# Substitutions in a minibinder against a Burkholderia carrier domain-containing protein

The target is a carrier domain-containing protein from Burkholderia.

Target sequence: MGQNSSRVGAAVPLPVPETDNSVAPRTETVIAEIWREVLEVPEVRAQDNFFDLGGHSILLSVVGEHIARRLGKSVALLDMFSHPTVRALARHVDQIPEESADDHAG

Starting binder sequence: MSESERERLRRFYLDLLRNIEKHRRELEEEYREARRSEEPDEELLERLRRILRQLDEIMEEVRERIRRIDQ

Here is the predicted structure of the unmutated complex.
Amino acid sequence: MGQNSSRVGAAVPLPVPETDNSVAPRTETVIAEIWREVLEVPEVRAQDNFFDLGGHSILLSVVGEHIARRLGKSVALLDMFSHPTVRALARHVDQIPEESADDHAG
Amino acid sequence: MSESERERLRRFYLDLLRNIEKHRRELEEEYREARRSEEPDEELLERLRRILRQLDEIMEEVRERIRRIDQ
Repeated sequence: MGQNSSRVGAAVPLPVPETDNSVAPRTETVIAEIWREVLEVPEVRAQDNFFDLGGHSILLSVVGEHIARRLGKSVALLDMFSHPTVRALARHVDQIPEESADDHAG
Repeated sequence: MSESERERLRRFYLDLLRNIEKHRRELEEEYREARRSEEPDEELLERLRRILRQLDEIMEEVRERIRRIDQ
């Protein structure tokens, strides 16, 4: 994926909001909440590493279950090790298709 | 892939492998402690065994990725 010399394709800054004025939680926020609950720590920040906060592999399995329940996405154990911060995991989770595979008509 | 990108990817996977190995060792110690309990928790023991097997599987996957980089 080499560097690219042109900077085209500016992203639209705001995603489409929900119809009732509520905004779906950002994946980062949900993951931070899950980690706070699972690790029983007072704060979890986007750059915090799960294992530095006292996380263990058993707790990663529990985190995966919470992510599936709250975000509808199945995250493999290897991927959670590969993305050990809240921000990195959130970016990865955002790239996972939801289970309702409607866009496989591709 | 450039040599610079290859080097960064190799370092990433080696660090990842090291991290998984460290946590596998810690989990193995927890397993040994749970087995030595006067009243062992069988559900915990089964969960620990399952996760140890999963860690072994992903360590092999990471080793395979490192081998591909070295080709």

None of these binders has been made or tested, so every structure and binding effect here is a prediction.

## F12M

F12, in the binder's first helix, rests against target S82. Replacing it with methionine is predicted to weaken binding. The mutant has no reliable placement on the target, which suggests that a flexible chain is a poor stand-in for the flat, rigid ring.

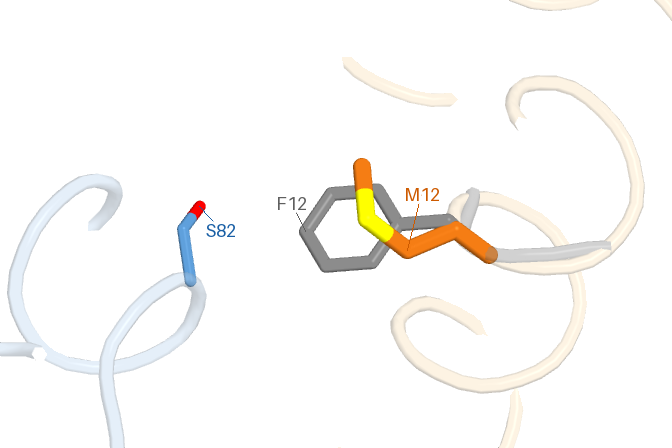
F12M overlaid on the earlier design's pose near target S82, with the old side chain in gray, the new one in orange and target residues in blue. Only one of the repeated predictions is pictured each time, with dashes for its possible hydrogen bonds; some don't hold up in repeat predictions, and the text doesn't count them.

## I51W

Binder I51, in the second helix, touches target S57 and I58. With tryptophan here, predicted affinity is essentially unchanged, and the substitution is not kept. The larger ring retains those partners and also reaches target S61 and L77, so there seems to be room for bulk but no reward for it.

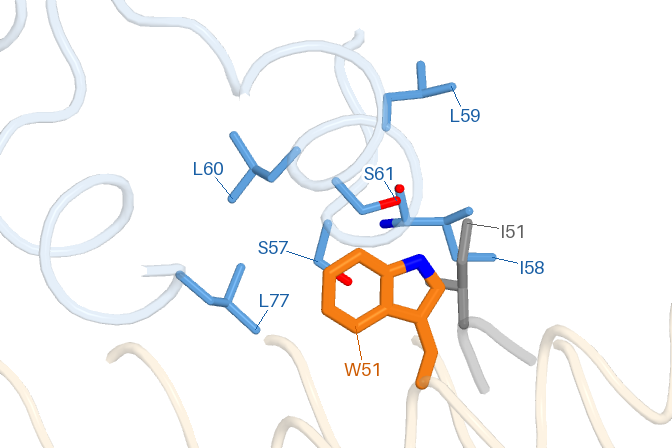
I51W with target S57, I58, L59, L60, S61 and L77.

## V62F

Binder V62 lies farther along the second helix, against target L78. Phenylalanine is expected to reduce affinity sharply. No dependable complex emerges, possibly because the ring is too large for a space that valine fits.

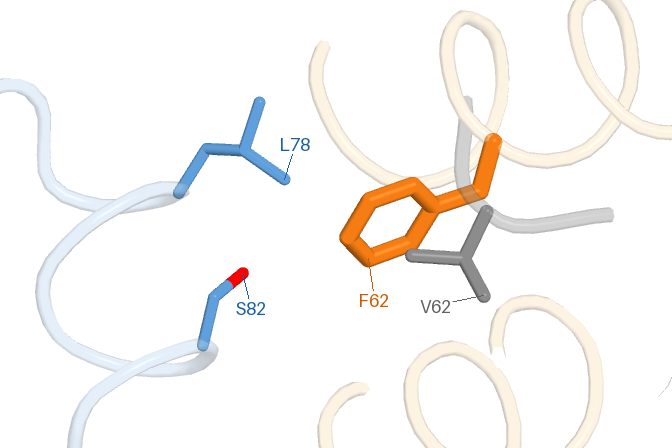
V62F beside target L78 and S82.

## L55K

L55, in the binder's second helix, contacts target S57 and F81. The modelled interaction gets much weaker with lysine, and the binder's position becomes uncertain. Burying a charge against the F81 ring is probably costly.

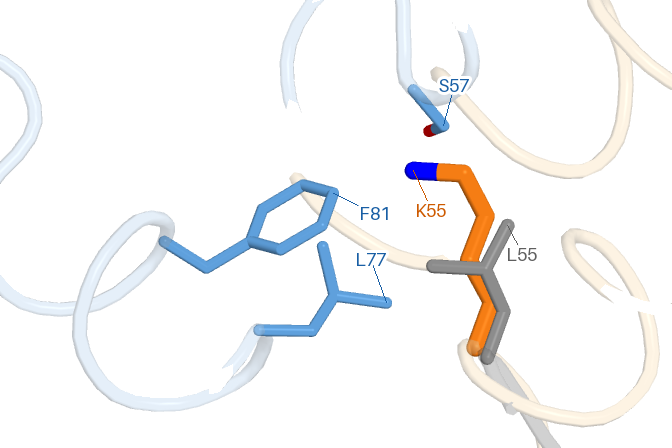
L55K superimposed on the earlier design's pose, with target S57, L77 and F81.

## Q54Y

Binder Q54, also in the second helix, only grazes target L77. The predicted effect of tyrosine is strongly negative. Although an aromatic ring could in principle cover a leucine, the mutant finds no settled binding mode, perhaps for lack of space.

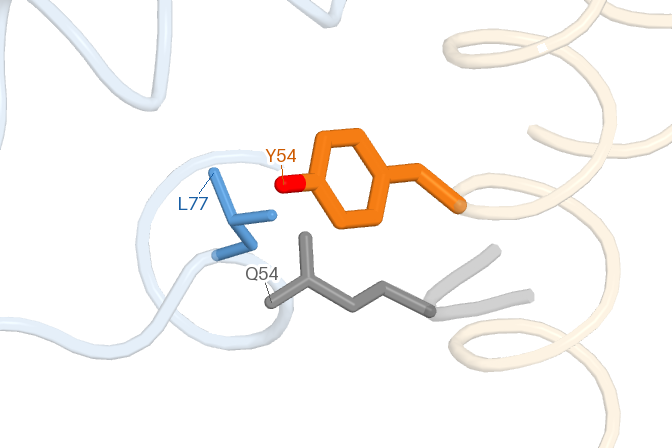
Q54Y next to target L77.

## I51L+Q54E

This mutant changes binder I51, which touches target S57 and I58, together with Q54, which brushes target L77. Predicted affinity increases substantially, making this the best design so far and the basis for what follows.

L51 sits against target I58, while E54 makes fuller contact with L77, presumably through the nonpolar part of its side chain. Leucine and glutamate both suit helices and may improve the local fit. Neither is tried alone, so the gain belongs to the pair.

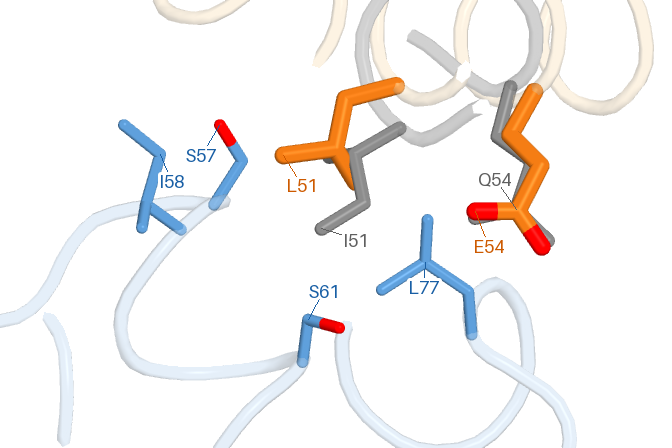
I51L+Q54E with target S57, I58, S61 and L77.

## N19Q+I20M

In the binder's first helix, N19 lightly touches target F51 and F81, and I20 presses on F81. Lengthening both side chains is predicted to weaken binding greatly. The complex is no longer well defined; packing around F81 may be disturbed, but either substitution could be responsible.

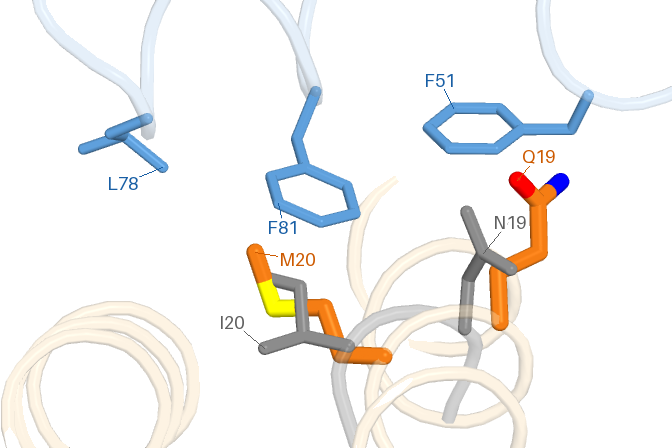
N19Q+I20M near target F51, L78 and F81.

## I58V

From the second helix, binder I58 spans target L77, L78 and F81. Predicted affinity decreases when it is shortened to valine. The smaller residue holds on to L78 alone, so the missing methyl group is probably needed to reach across this hydrophobic patch.

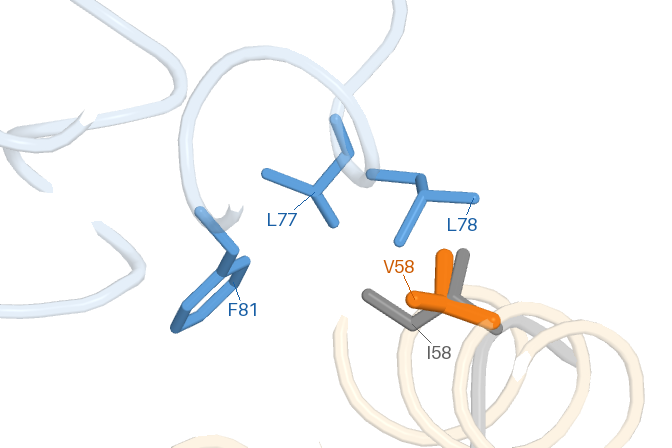
I58V facing target L77, L78 and F81.

## L55N

In the best design so far, binder L55 leans on target F81. Asparagine is expected to reduce affinity severely, and the mutant cannot be placed with confidence. Since neutral asparagine and charged lysine both fare badly, the likely common problem is a polar group where the target needs a hydrophobic one.

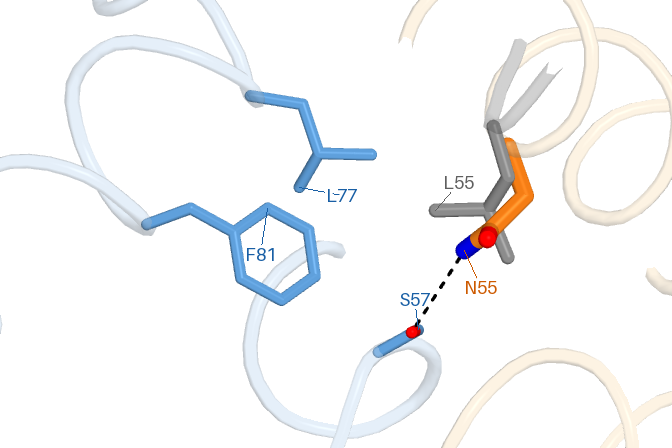
L55N with target S57, L77 and F81.

## R8Y+L16A

Both positions are in the binder's first helix, where R8 has no lasting contact with the target and L16 lies against target F81. The modelled interaction gets far weaker, leaving no trustworthy pose. Alanine would uncover part of F81, which is a plausible cause, although R8Y may also contribute.

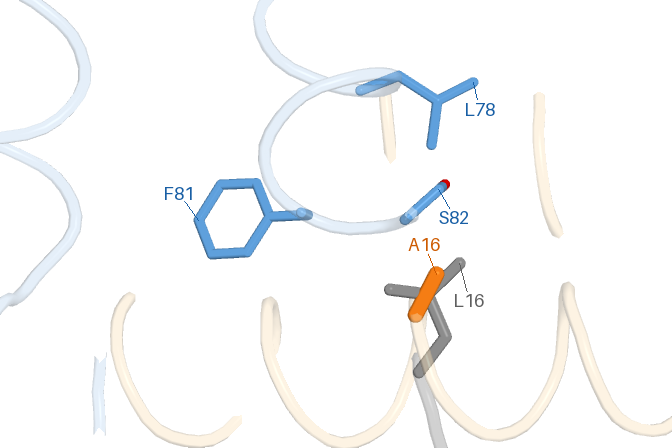
The L16A substitution with target L78, F81 and S82.

## E54Y

Binder E54 rests on target L77. Exchanging it for tyrosine has a large negative predicted effect, and the binding mode is again unresolved. Tyrosine does poorly with either isoleucine or leucine at binder position 51, which points to the ring itself being a bad fit beside L77.

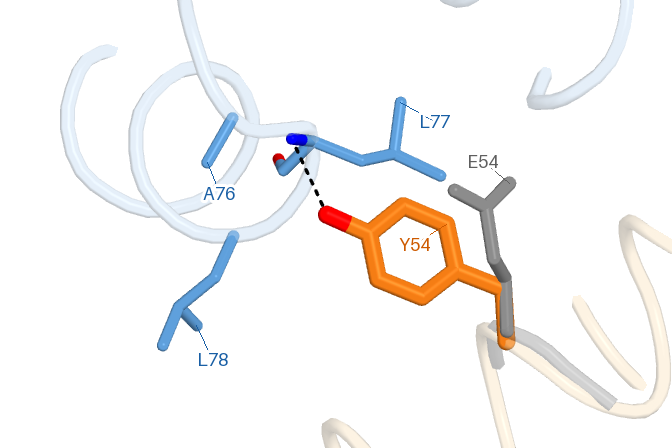
E54Y alongside target A76, L77 and L78.

## R65T

Binder R65, late in the second helix, just reaches target L78. Threonine is predicted to weaken binding. It makes no steady contact with the target, and binder V62 also loses its hold on L78. The long arginine side chain may help keep this end of the helix seated.

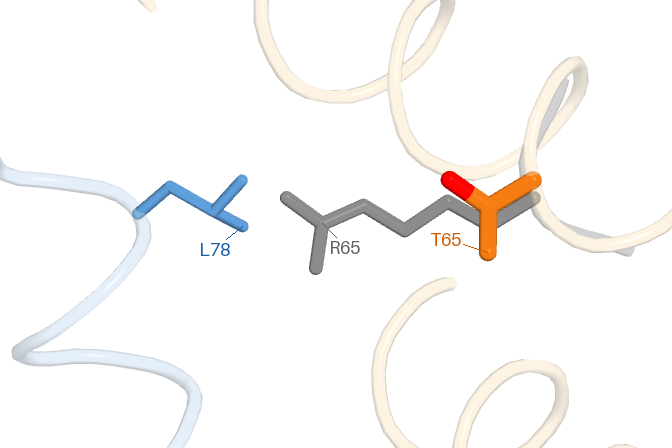
R65T near target L78.

## S4A+F12R

Binder S4, at the start of the first helix, has no consistent target contact, whereas F12 touches target S82. With alanine and arginine in their places, predicted affinity decreases steeply.

Neither new residue engages the target, and a contact gained between binder L27 and target S57 does not compensate. Losing the ring is the likelier cause, given the result for F12M, but S4A is not examined separately.

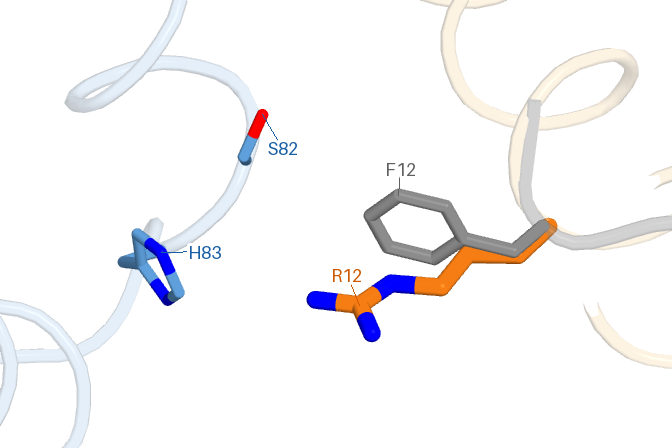
F12R with target S82 and H83, the old binder overlaid on the new pose.

## R65L

Leucine replaces binder R65 and its glancing contact with target L78. This is expected to reduce affinity. The pose shifts, L65 meets V12 near the target's N-terminus, and binder V62 separates from L78. Polar threonine and nonpolar leucine both cost that V62 contact, so the loss of arginine seems to matter more than what replaces it.

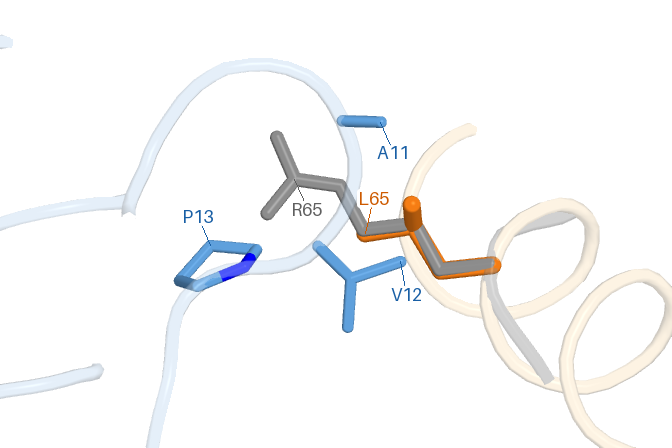
R65L with target A11, V12 and P13, the old binder superimposed on the new pose.

## L44Y

L44, early in the binder's second helix, makes no sustained contact with the target. The modelled interaction gets stronger with tyrosine, and this mutant becomes the best design so far. Y44 skims target I58 and may shield the edge of that side chain, though so light a contact does not fully explain the gain.

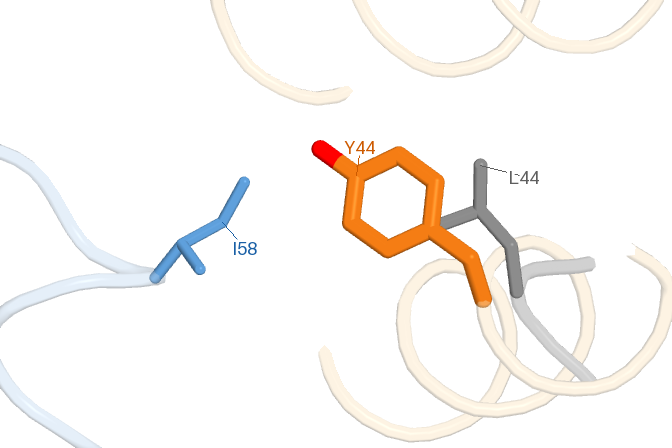
L44Y beside target I58.

## L27V

Binder L27, in the first helix, lies on target I58. Valine is predicted to weaken binding considerably. V27 no longer reaches I58 and only brushes target S57.

Other contacts disappear too: binder H23 with target H56, binder L55 with target S57, and the salt bridge from binder R47 to target E65. Leucine's length therefore appears to help position both helices.

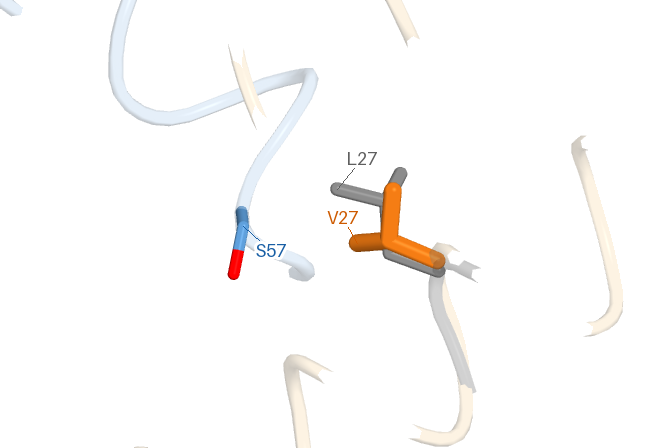
L27V near target S57, with the old binder laid over the new pose.

## H23N

H23, in the binder's first helix, contacts target F51, H56 and F81. Changing it to asparagine is expected to enhance affinity, and the substitution is kept.

N23 forms a hydrogen bond to the backbone of target S57 and sits against S57 and F81, while binder N19 now rests on F81 as well. The compact amide probably gains more from this close polar fit than it loses by giving up F51 and H56.

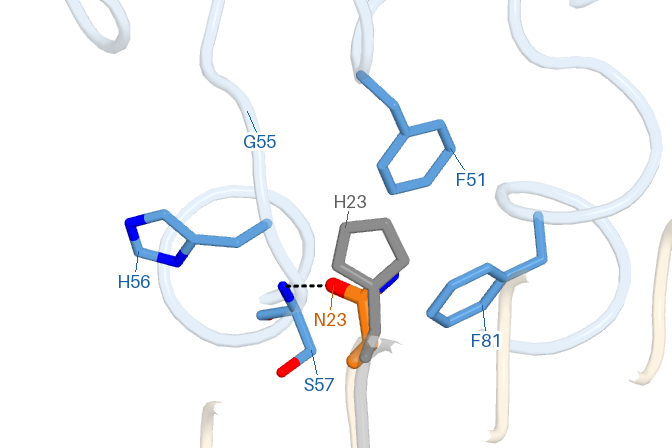
H23N with target F51, G55, H56, S57 and F81.

## The final design

The best design overall carries H23N+L44Y+I51L+Q54E. Its predicted affinity is much higher than that of the starting binder, and its interface is modelled with confidence.

Final binder sequence: MSESERERLRRFYLDLLRNIEKNRRELEEEYREARRSEEPDEEYLERLRRLLRELDEIMEEVRERIRRIDQ

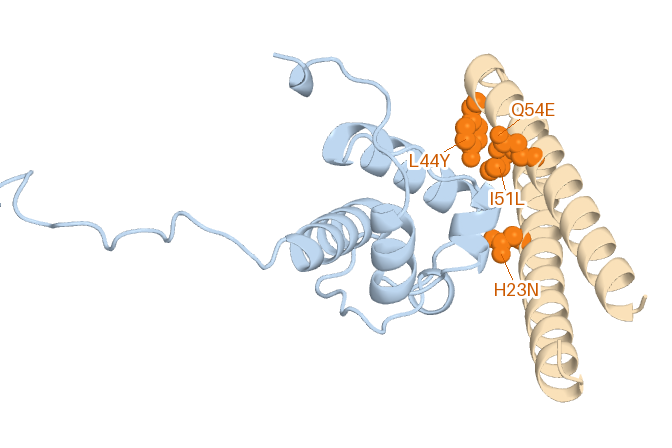
The final complex, with the target in pale blue, the binder in pale orange and the side chains that differ from the start as orange spheres.

## What this target wants from a binder

The predictions favor close hydrophobic packing on two parts of the target. Around target L77, L78 and F81, this comes from binder L16, I20, L55, I58 and V62, with N19 also touching F81 and the F12 ring on neighboring S82. Target I58 is surrounded by binder L27, E30, L48 and L51. Size matters in both directions: the models prefer leucine at binder position 27 and isoleucine at 58 to the shorter valine, but valine at 62 to phenylalanine.

Polar residues are favored at specific sites. A small amide at binder position 23 can bond to the backbone of target S57, and binder R47 pairs with target E65. The predictions also support glutamate at binder position 54 in combination with leucine at 51, arginine at 65, and tyrosine at the peripheral position 44.

They argue against polar or charged residues at binder position 55, tyrosine at 54, and removing the ring at 12. The paired substitutions N19Q+I20M and R8Y+L16A also call for caution around target F81. Extra contact alone is a poor guide, since tryptophan at binder position 51 touches more of the target with no predicted benefit.